The target was a PAAR domain-containing protein from Burkholderia contaminans.

Target sequence: MQDIVCEGDMTDHGGVVMQGFANSDLNGRKIAGLGHLVSCPKCKGVFPIAEGSPSYDIDGVPVALHNMKTSCGASLIAGGSHGSVG

Starting nanobody, numbered sequentially along the chain: QVQLVESGGGSVQAGGSLRLSCAASGNVRALKEMGWFRQGPGKEREGVASISLRDGSTYYTDSVKGRFTISQDNAKNTIYLQMNSLKPEDTAMYFCAGLVVNAWGVLEPNIYLYWGRGTQVTVSS

The two are predicted to dock like this:
Amino acid sequence: MQDIVCEGDMTDHGGVVMQGFANSDLNGRKIAGLGHLVSCPKCKGVFPIAEGSPSYDIDGVPVALHNMKTSCGASLIAGGSHGSVG
Amino acid sequence: QVQLVESGGGSVQAGGSLRLSCAASGNVRALKEMGWFRQGPGKEREGVASISLRDGSTYYTDSVKGRFTISQDNAKNTIYLQMNSLKPEDTAMYFCAGLVVNAWGVLEPNIYLYWGRGTQVTVSS
Repeated sequence: MQDIVCEGDMTDHGGVVMQGFANSDLNGRKIAGLGHLVSCPKCKGVFPIAEGSPSYDIDGVPVALHNMKTSCGASLIAGGSHGSVG
Repeated sequence: QVQLVESGGGSVQAGGSLRLSCAASGNVRALKEMGWFRQGPGKEREGVASISLRDGSTYYTDSVKGRFTISQDNAKNTIYLQMNSLKPEDTAMYFCAGLVVNAWGVLEPNIYLYWGRGTQVTVSS
């Protein structure tokens, strides 16, 4: 079981997930997916989420899960332990 | 998820024209913006032009304004780059790139997840 990443969640580079699906949310925060943008102060830029769930998607775009990577190598940290796929 | 394939590159003399094409396949419905980037010898990849696939809005880097035109054919999931009045400094590998979010003309390569393999454009004097 892996927790779903949402807009506002952090990375282990101190970054923040900046975007999520417009019409899909979890506890009032937009669900994030493959290709959604993440700020990164360590890498000094904005980078897309580069991994996604093999099993769950929204409109064909895989949902992002805890510990998946951005293109700069940061690991996504799902906020709390409250949302998951399964 | 999305595959991008460029075509139309080649060699041309200064002042000439070329038209590049980029066909998208796979989960094309996820794409919201596409663009063209280029990388010259010994240079970093830089943005050239982008287009919003929903409303057709276009954006250009200053060095190509008035010479290059980005366009789309949504029925074919294809974008084009018409390059006119080509100069030797336009020589580069040209890459097609795709976004699943709107960036509204931010031509920063780091935000793009999907990339083609590139097509070479060589402009001789």

All structures and binding outcomes described here were computed by a model, and none was measured.

The first mutant, E33I/N102D, was more likely to bind than the starting nanobody, by the model, and became the incumbent, the design on which further mutations were made. In CDR3, N102 had only grazed target Q19, whereas D102 formed a hydrogen bond to it through its backbone. In CDR1, neither the charged E33 nor the nonpolar I33 kept steady contact with the target. The new bond may have helped, as may an effect of I33 within the nanobody, but their contributions could not be separated.

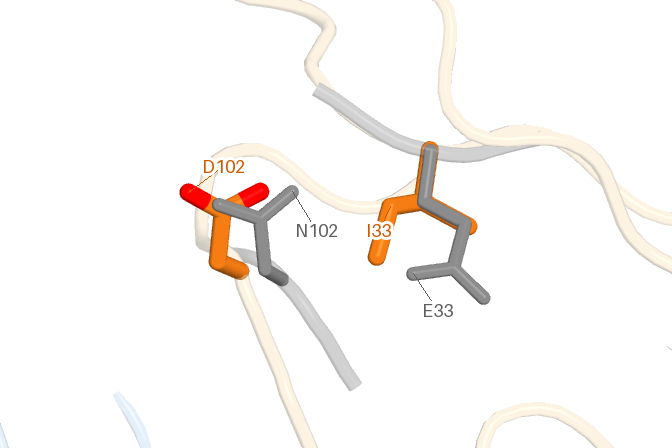
E33I/N102D, with old side chains in gray and new ones in orange; target residues, blue in close-ups, are too distant to appear here. In every panel, a dashed line is a polar contact in that particular model; the text counts only contacts that most of the models share.

V101I, in CDR3, lowered predicted affinity sharply. The incumbent's valine had packed against target Q19, H36 and L37, but with isoleucine the model could not place the nanobody with confidence. Isoleucine keeps the branching and nonpolar character of valine while extending one arm, so a poor fit of shape was a plausible cause.

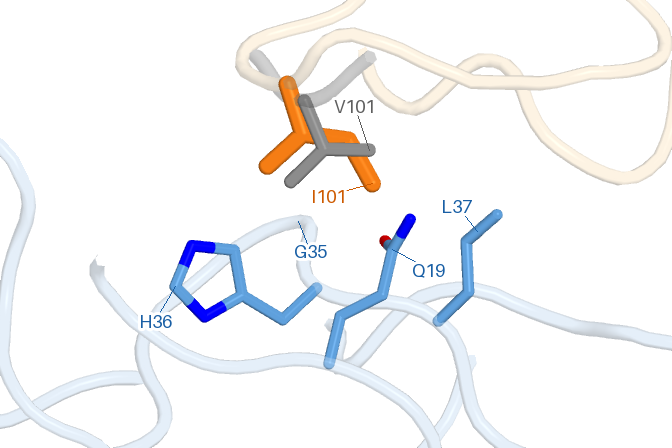
V101I beside target Q19, G35, H36 and L37.

The CDR3 mutant N110V was far less likely to bind than the incumbent, by the model. Asparagine had rested against target F47, and its replacement left no reliable complex to inspect. An aromatic neighbour might seem to invite a hydrophobic partner, but the amide of asparagine, or the backbone conformations it permits, may have mattered more to this loop.

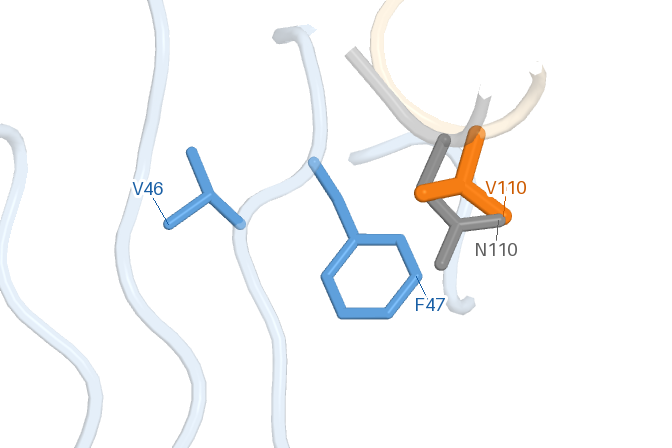
N110V with target V46 and F47.

With N110M, predicted affinity was also lower than the incumbent's. Methionine packed against target F47 as asparagine had, without gaining another partner. Its flexible, unbranched chain may have been easier to accommodate than valine, yet preserving the contact was not enough to replace asparagine.

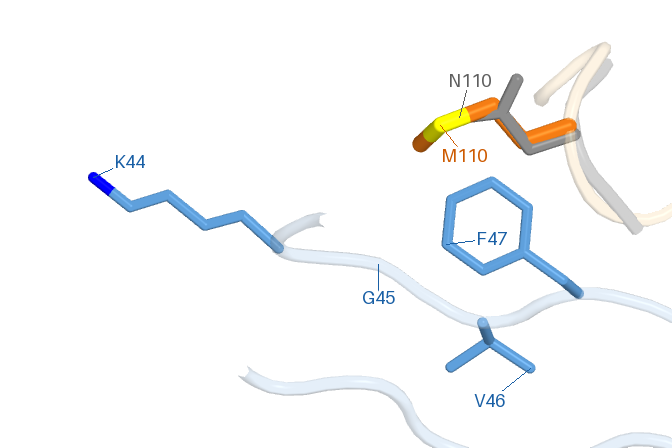
N110M near target K44, G45, V46 and F47.

L113M, further along CDR3, brought a large fall in predicted affinity. Leucine had lain on a nonpolar patch formed by target L34, P48 and A50, whereas the mutant had no convincing bound arrangement. The two side chains are similar in size and both hydrophobic, which suggested that the patch favored the particular forked shape of leucine.

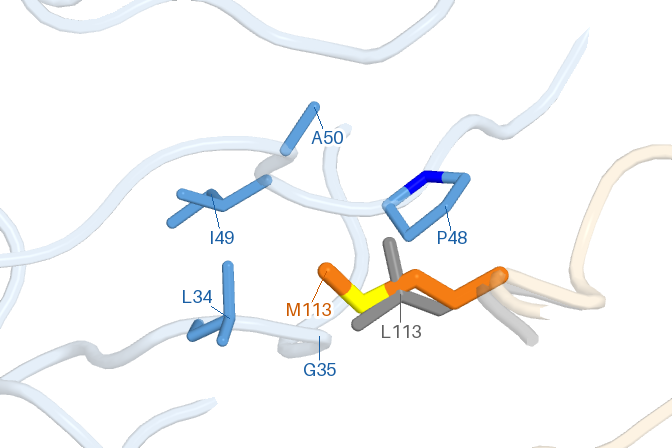
L113M alongside target L34, G35, P48, I49 and A50.

By the model, the double mutant D102G/N110F was much less likely to bind. It altered both the CDR3 residue whose backbone bonded to target Q19 and the one resting on target F47, and no trustworthy complex emerged. Glycine could have loosened the loop, and phenylalanine could have crowded F47. Neither was tested alone, although the earlier losses at position 110 made N110F a reasonable suspect.

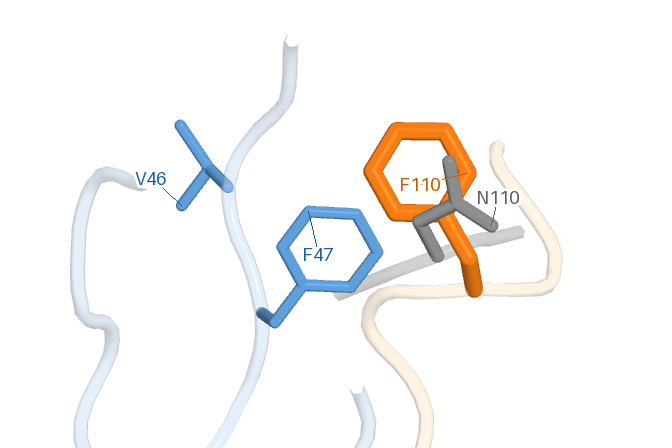
The N110F mutation of D102G/N110F, with target V46 and F47.

V100M left predicted affinity about where it was, and the incumbent was retained. Valine at this CDR3 position had packed on target G35, while the longer methionine also reached the nonpolar side chains of target L34 and V61. The wider contact brought no evident benefit, perhaps because holding a flexible side chain in place carries a cost of its own.

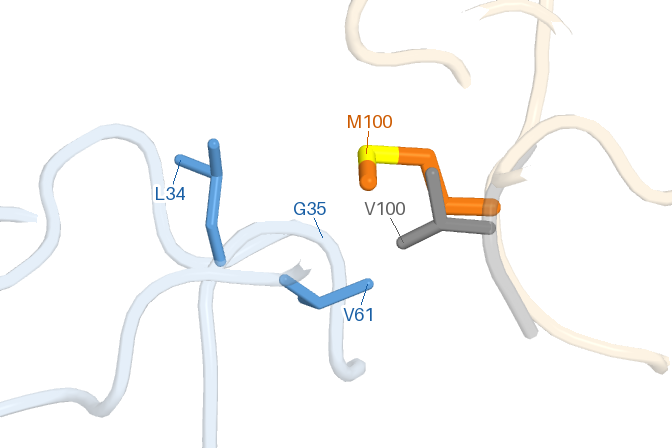
V100M next to target L34, G35 and V61.

The model judged V101N less likely to bind. Asparagine packed on target H36 and formed a hydrogen bond to it, but gave up valine's packing against Q19 and L37. Elsewhere, binder V100 lost its contact with target G35, and binder I111 its contact with target V46. The new bond apparently did not repay this loss of packing along CDR3.

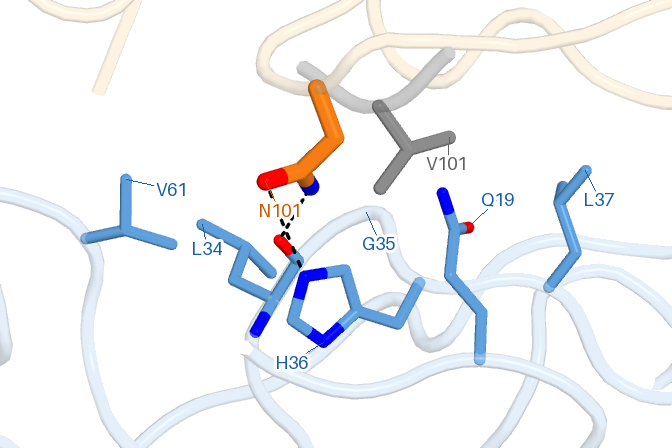
V101N among target Q19, L34, G35, H36, L37 and V61.

V101T made no appreciable difference to predicted affinity and was not carried forward. Threonine kept the packing against target Q19 and L37, lost that against H36, and added a hydrogen bond to Q19. It has nearly the outline of valine, with a hydroxyl in place of a methyl group, which may explain why this partly polar site accepted it more readily than asparagine.

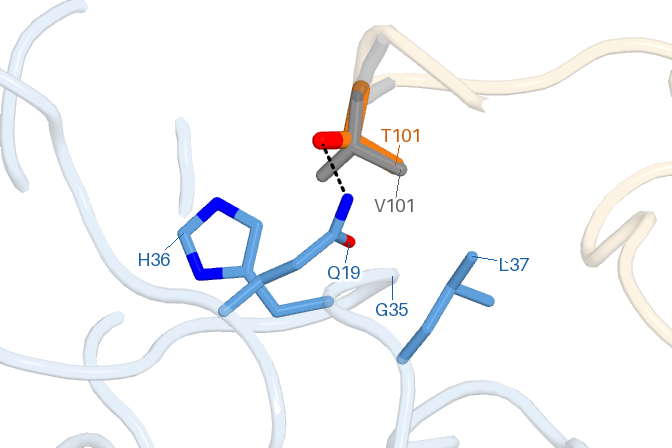
V101T with target Q19, G35, H36 and L37.

The D102Y mutant was about as likely to bind as the incumbent, by the model, so aspartate stayed. Tyrosine made the same backbone hydrogen bond to target Q19. Because a main-chain bond needs no particular side-chain group, it was understandable that a small acid could give way to a large aromatic residue. The negative charge at position 102 appeared dispensable.

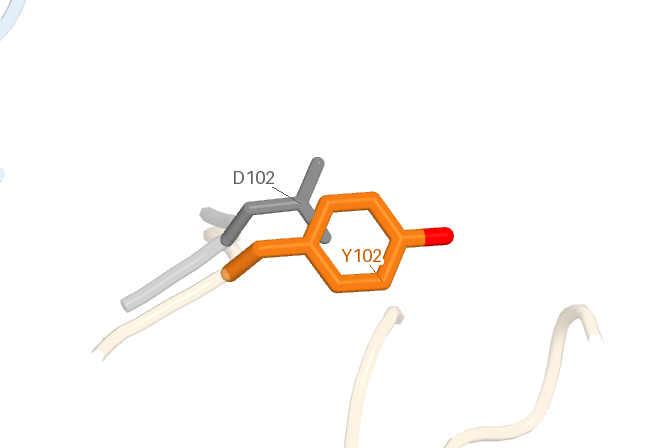
D102Y, with no target residue near enough to be drawn.

Predicted affinity was lower for L113I. Isoleucine still lay against target P48 and A50 but exchanged L34 for G35, while binder N27 in CDR1 gained packing on target G60. Moving the branch closer to the backbone thus traded a large hydrophobic partner for a glycine, probably a poor bargain. Together with L113M, this pointed to a preference for shape beyond simple hydrophobicity.

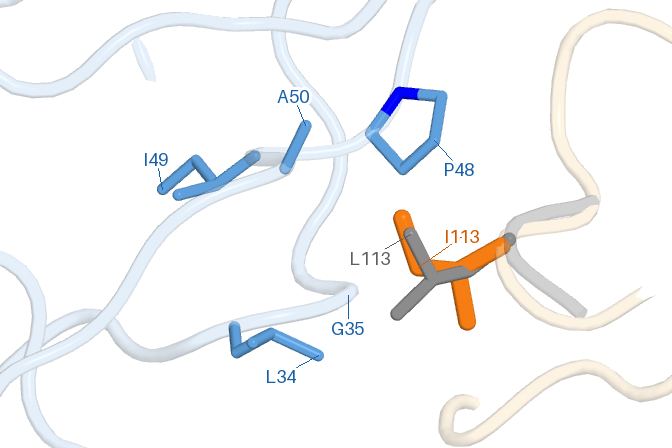
L113I beside target L34, G35, P48, I49 and A50.

N110V/I111L made binding far less likely, by the model. In the incumbent, these adjacent CDR3 residues had covered a strand surface of the target, N110 on F47 and I111 on L37 and V46. The mutant could not be positioned reliably. Since N110V alone had already caused a large loss, the result showed only that I111L did not rescue it.

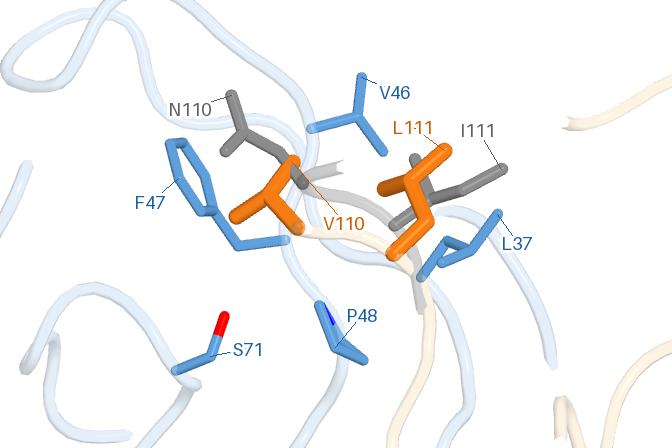
N110V/I111L with target L37, V46, F47, P48 and S71.

V100L raised predicted affinity and joined E33I/N102D in a new incumbent. Leucine packed against target L34 where valine had met G35, and binder W104, also in CDR3, gained a contact with target M18. Pairing two leucines plausibly buried more nonpolar surface. Methionine had also reached L34 without benefit, however, so the advantage may have come from leucine's more constrained shape or from the accompanying change at W104.

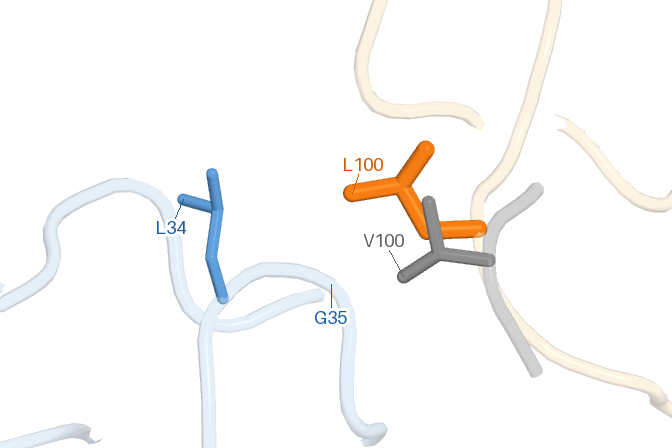
V100L next to target L34 and G35.

On this background, V101H gave essentially unchanged predicted affinity, and valine was kept. Histidine gave up packing on target Q19 and L37, lay against G35 and H36, and formed hydrogen bonds to H36 and the backbone of L34. These interactions seemed to balance those lost. Tolerance of the flat, polar ring argued against a simple size limit at position 101, though isoleucine had been tested before V100L was present.

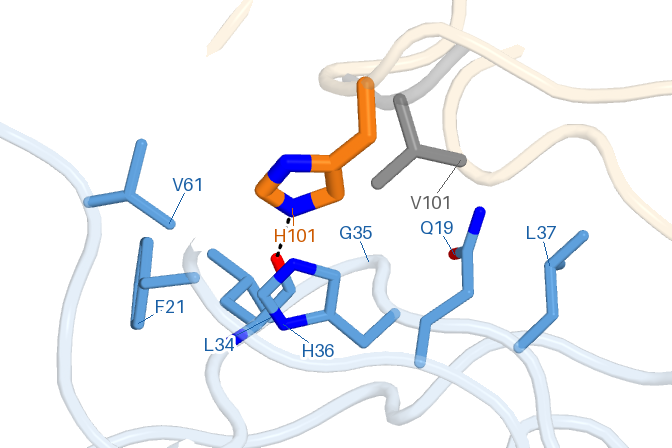
V101H amid target Q19, F21, L34, G35, H36, L37 and V61.

N110M, now made in the presence of L100, again lowered predicted affinity. Both asparagine and methionine packed against target F47, so the contacts did not explain the difference. Its recurrence in a second background strengthened the inference that asparagine contributed something beyond that packing.

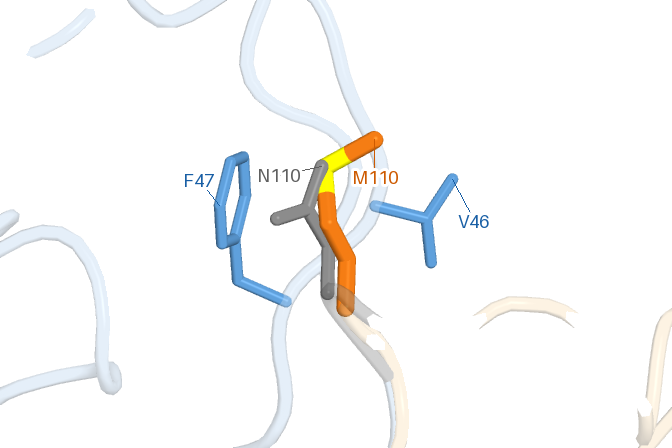
N110M in the L100 background, with target V46 and F47.

The CDR1 mutant A30L was more likely to bind, by the model, and replaced the incumbent. Alanine had scarcely reached target V61, whereas leucine packed against it. Meanwhile, binder N27 lost its hydrogen bond to the backbone of target G60, binder D102 its backbone bond to target Q19, and binder W104 its packing on target M18. The hydrophobic contact with the target loop apparently outweighed these losses, which suggested that none of the lost interactions was essential.

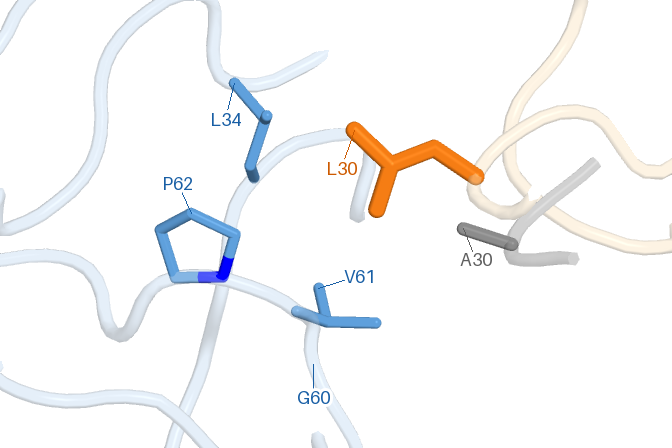
A30L near target L34, G60, V61 and P62.

The best design overall carried A30L/E33I/V100L/N102D. Its predicted affinity was far higher than that of the starting nanobody, and its interface was modelled with confidence.

Final sequence: QVQLVESGGGSVQAGGSLRLSCAASGNVRLLKIMGWFRQGPGKEREGVASISLRDGSTYYTDSVKGRFTISQDNAKNTIYLQMNSLKPEDTAMYFCAGLLVDAWGVLEPNIYLYWGRGTQVTVSS

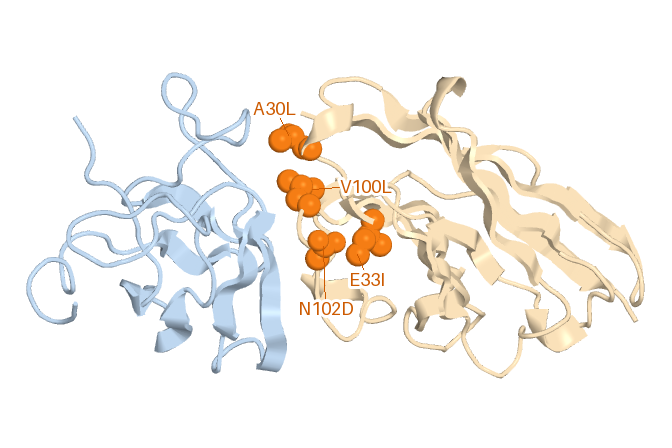
The final complex, with the target in pale blue, the nanobody in pale orange and the side chains that differ from the start as orange spheres.

Taken together, the predictions favored a largely nonpolar interface carried by CDR3 and supported by CDR1. Leucine was the preferred side chain, among those tried, at binder position 30 against target V61, at 100 against target L34 and G35, and at 113 against target L34, P48 and A50. Binder I111 covered target L37 and V46, although it was never varied alone. Position 110, against target F47, did best with asparagine. At position 101, facing target Q19, H36 and L37, valine served well, and threonine or histidine was tolerated without gain. Position 102 accepted aspartate or tyrosine, while the separate value of I33 remained unknown.

The changes to avoid, by the model, were hydrophobic replacements for binder N110, methionine or isoleucine at 113, and isoleucine or asparagine at 101. Extra contacts or hydrogen bonds did not in themselves raise predicted affinity. The gains traceable to single mutations came where a small, lightly engaged binder side chain grew into a leucine that met an aliphatic side chain of the target.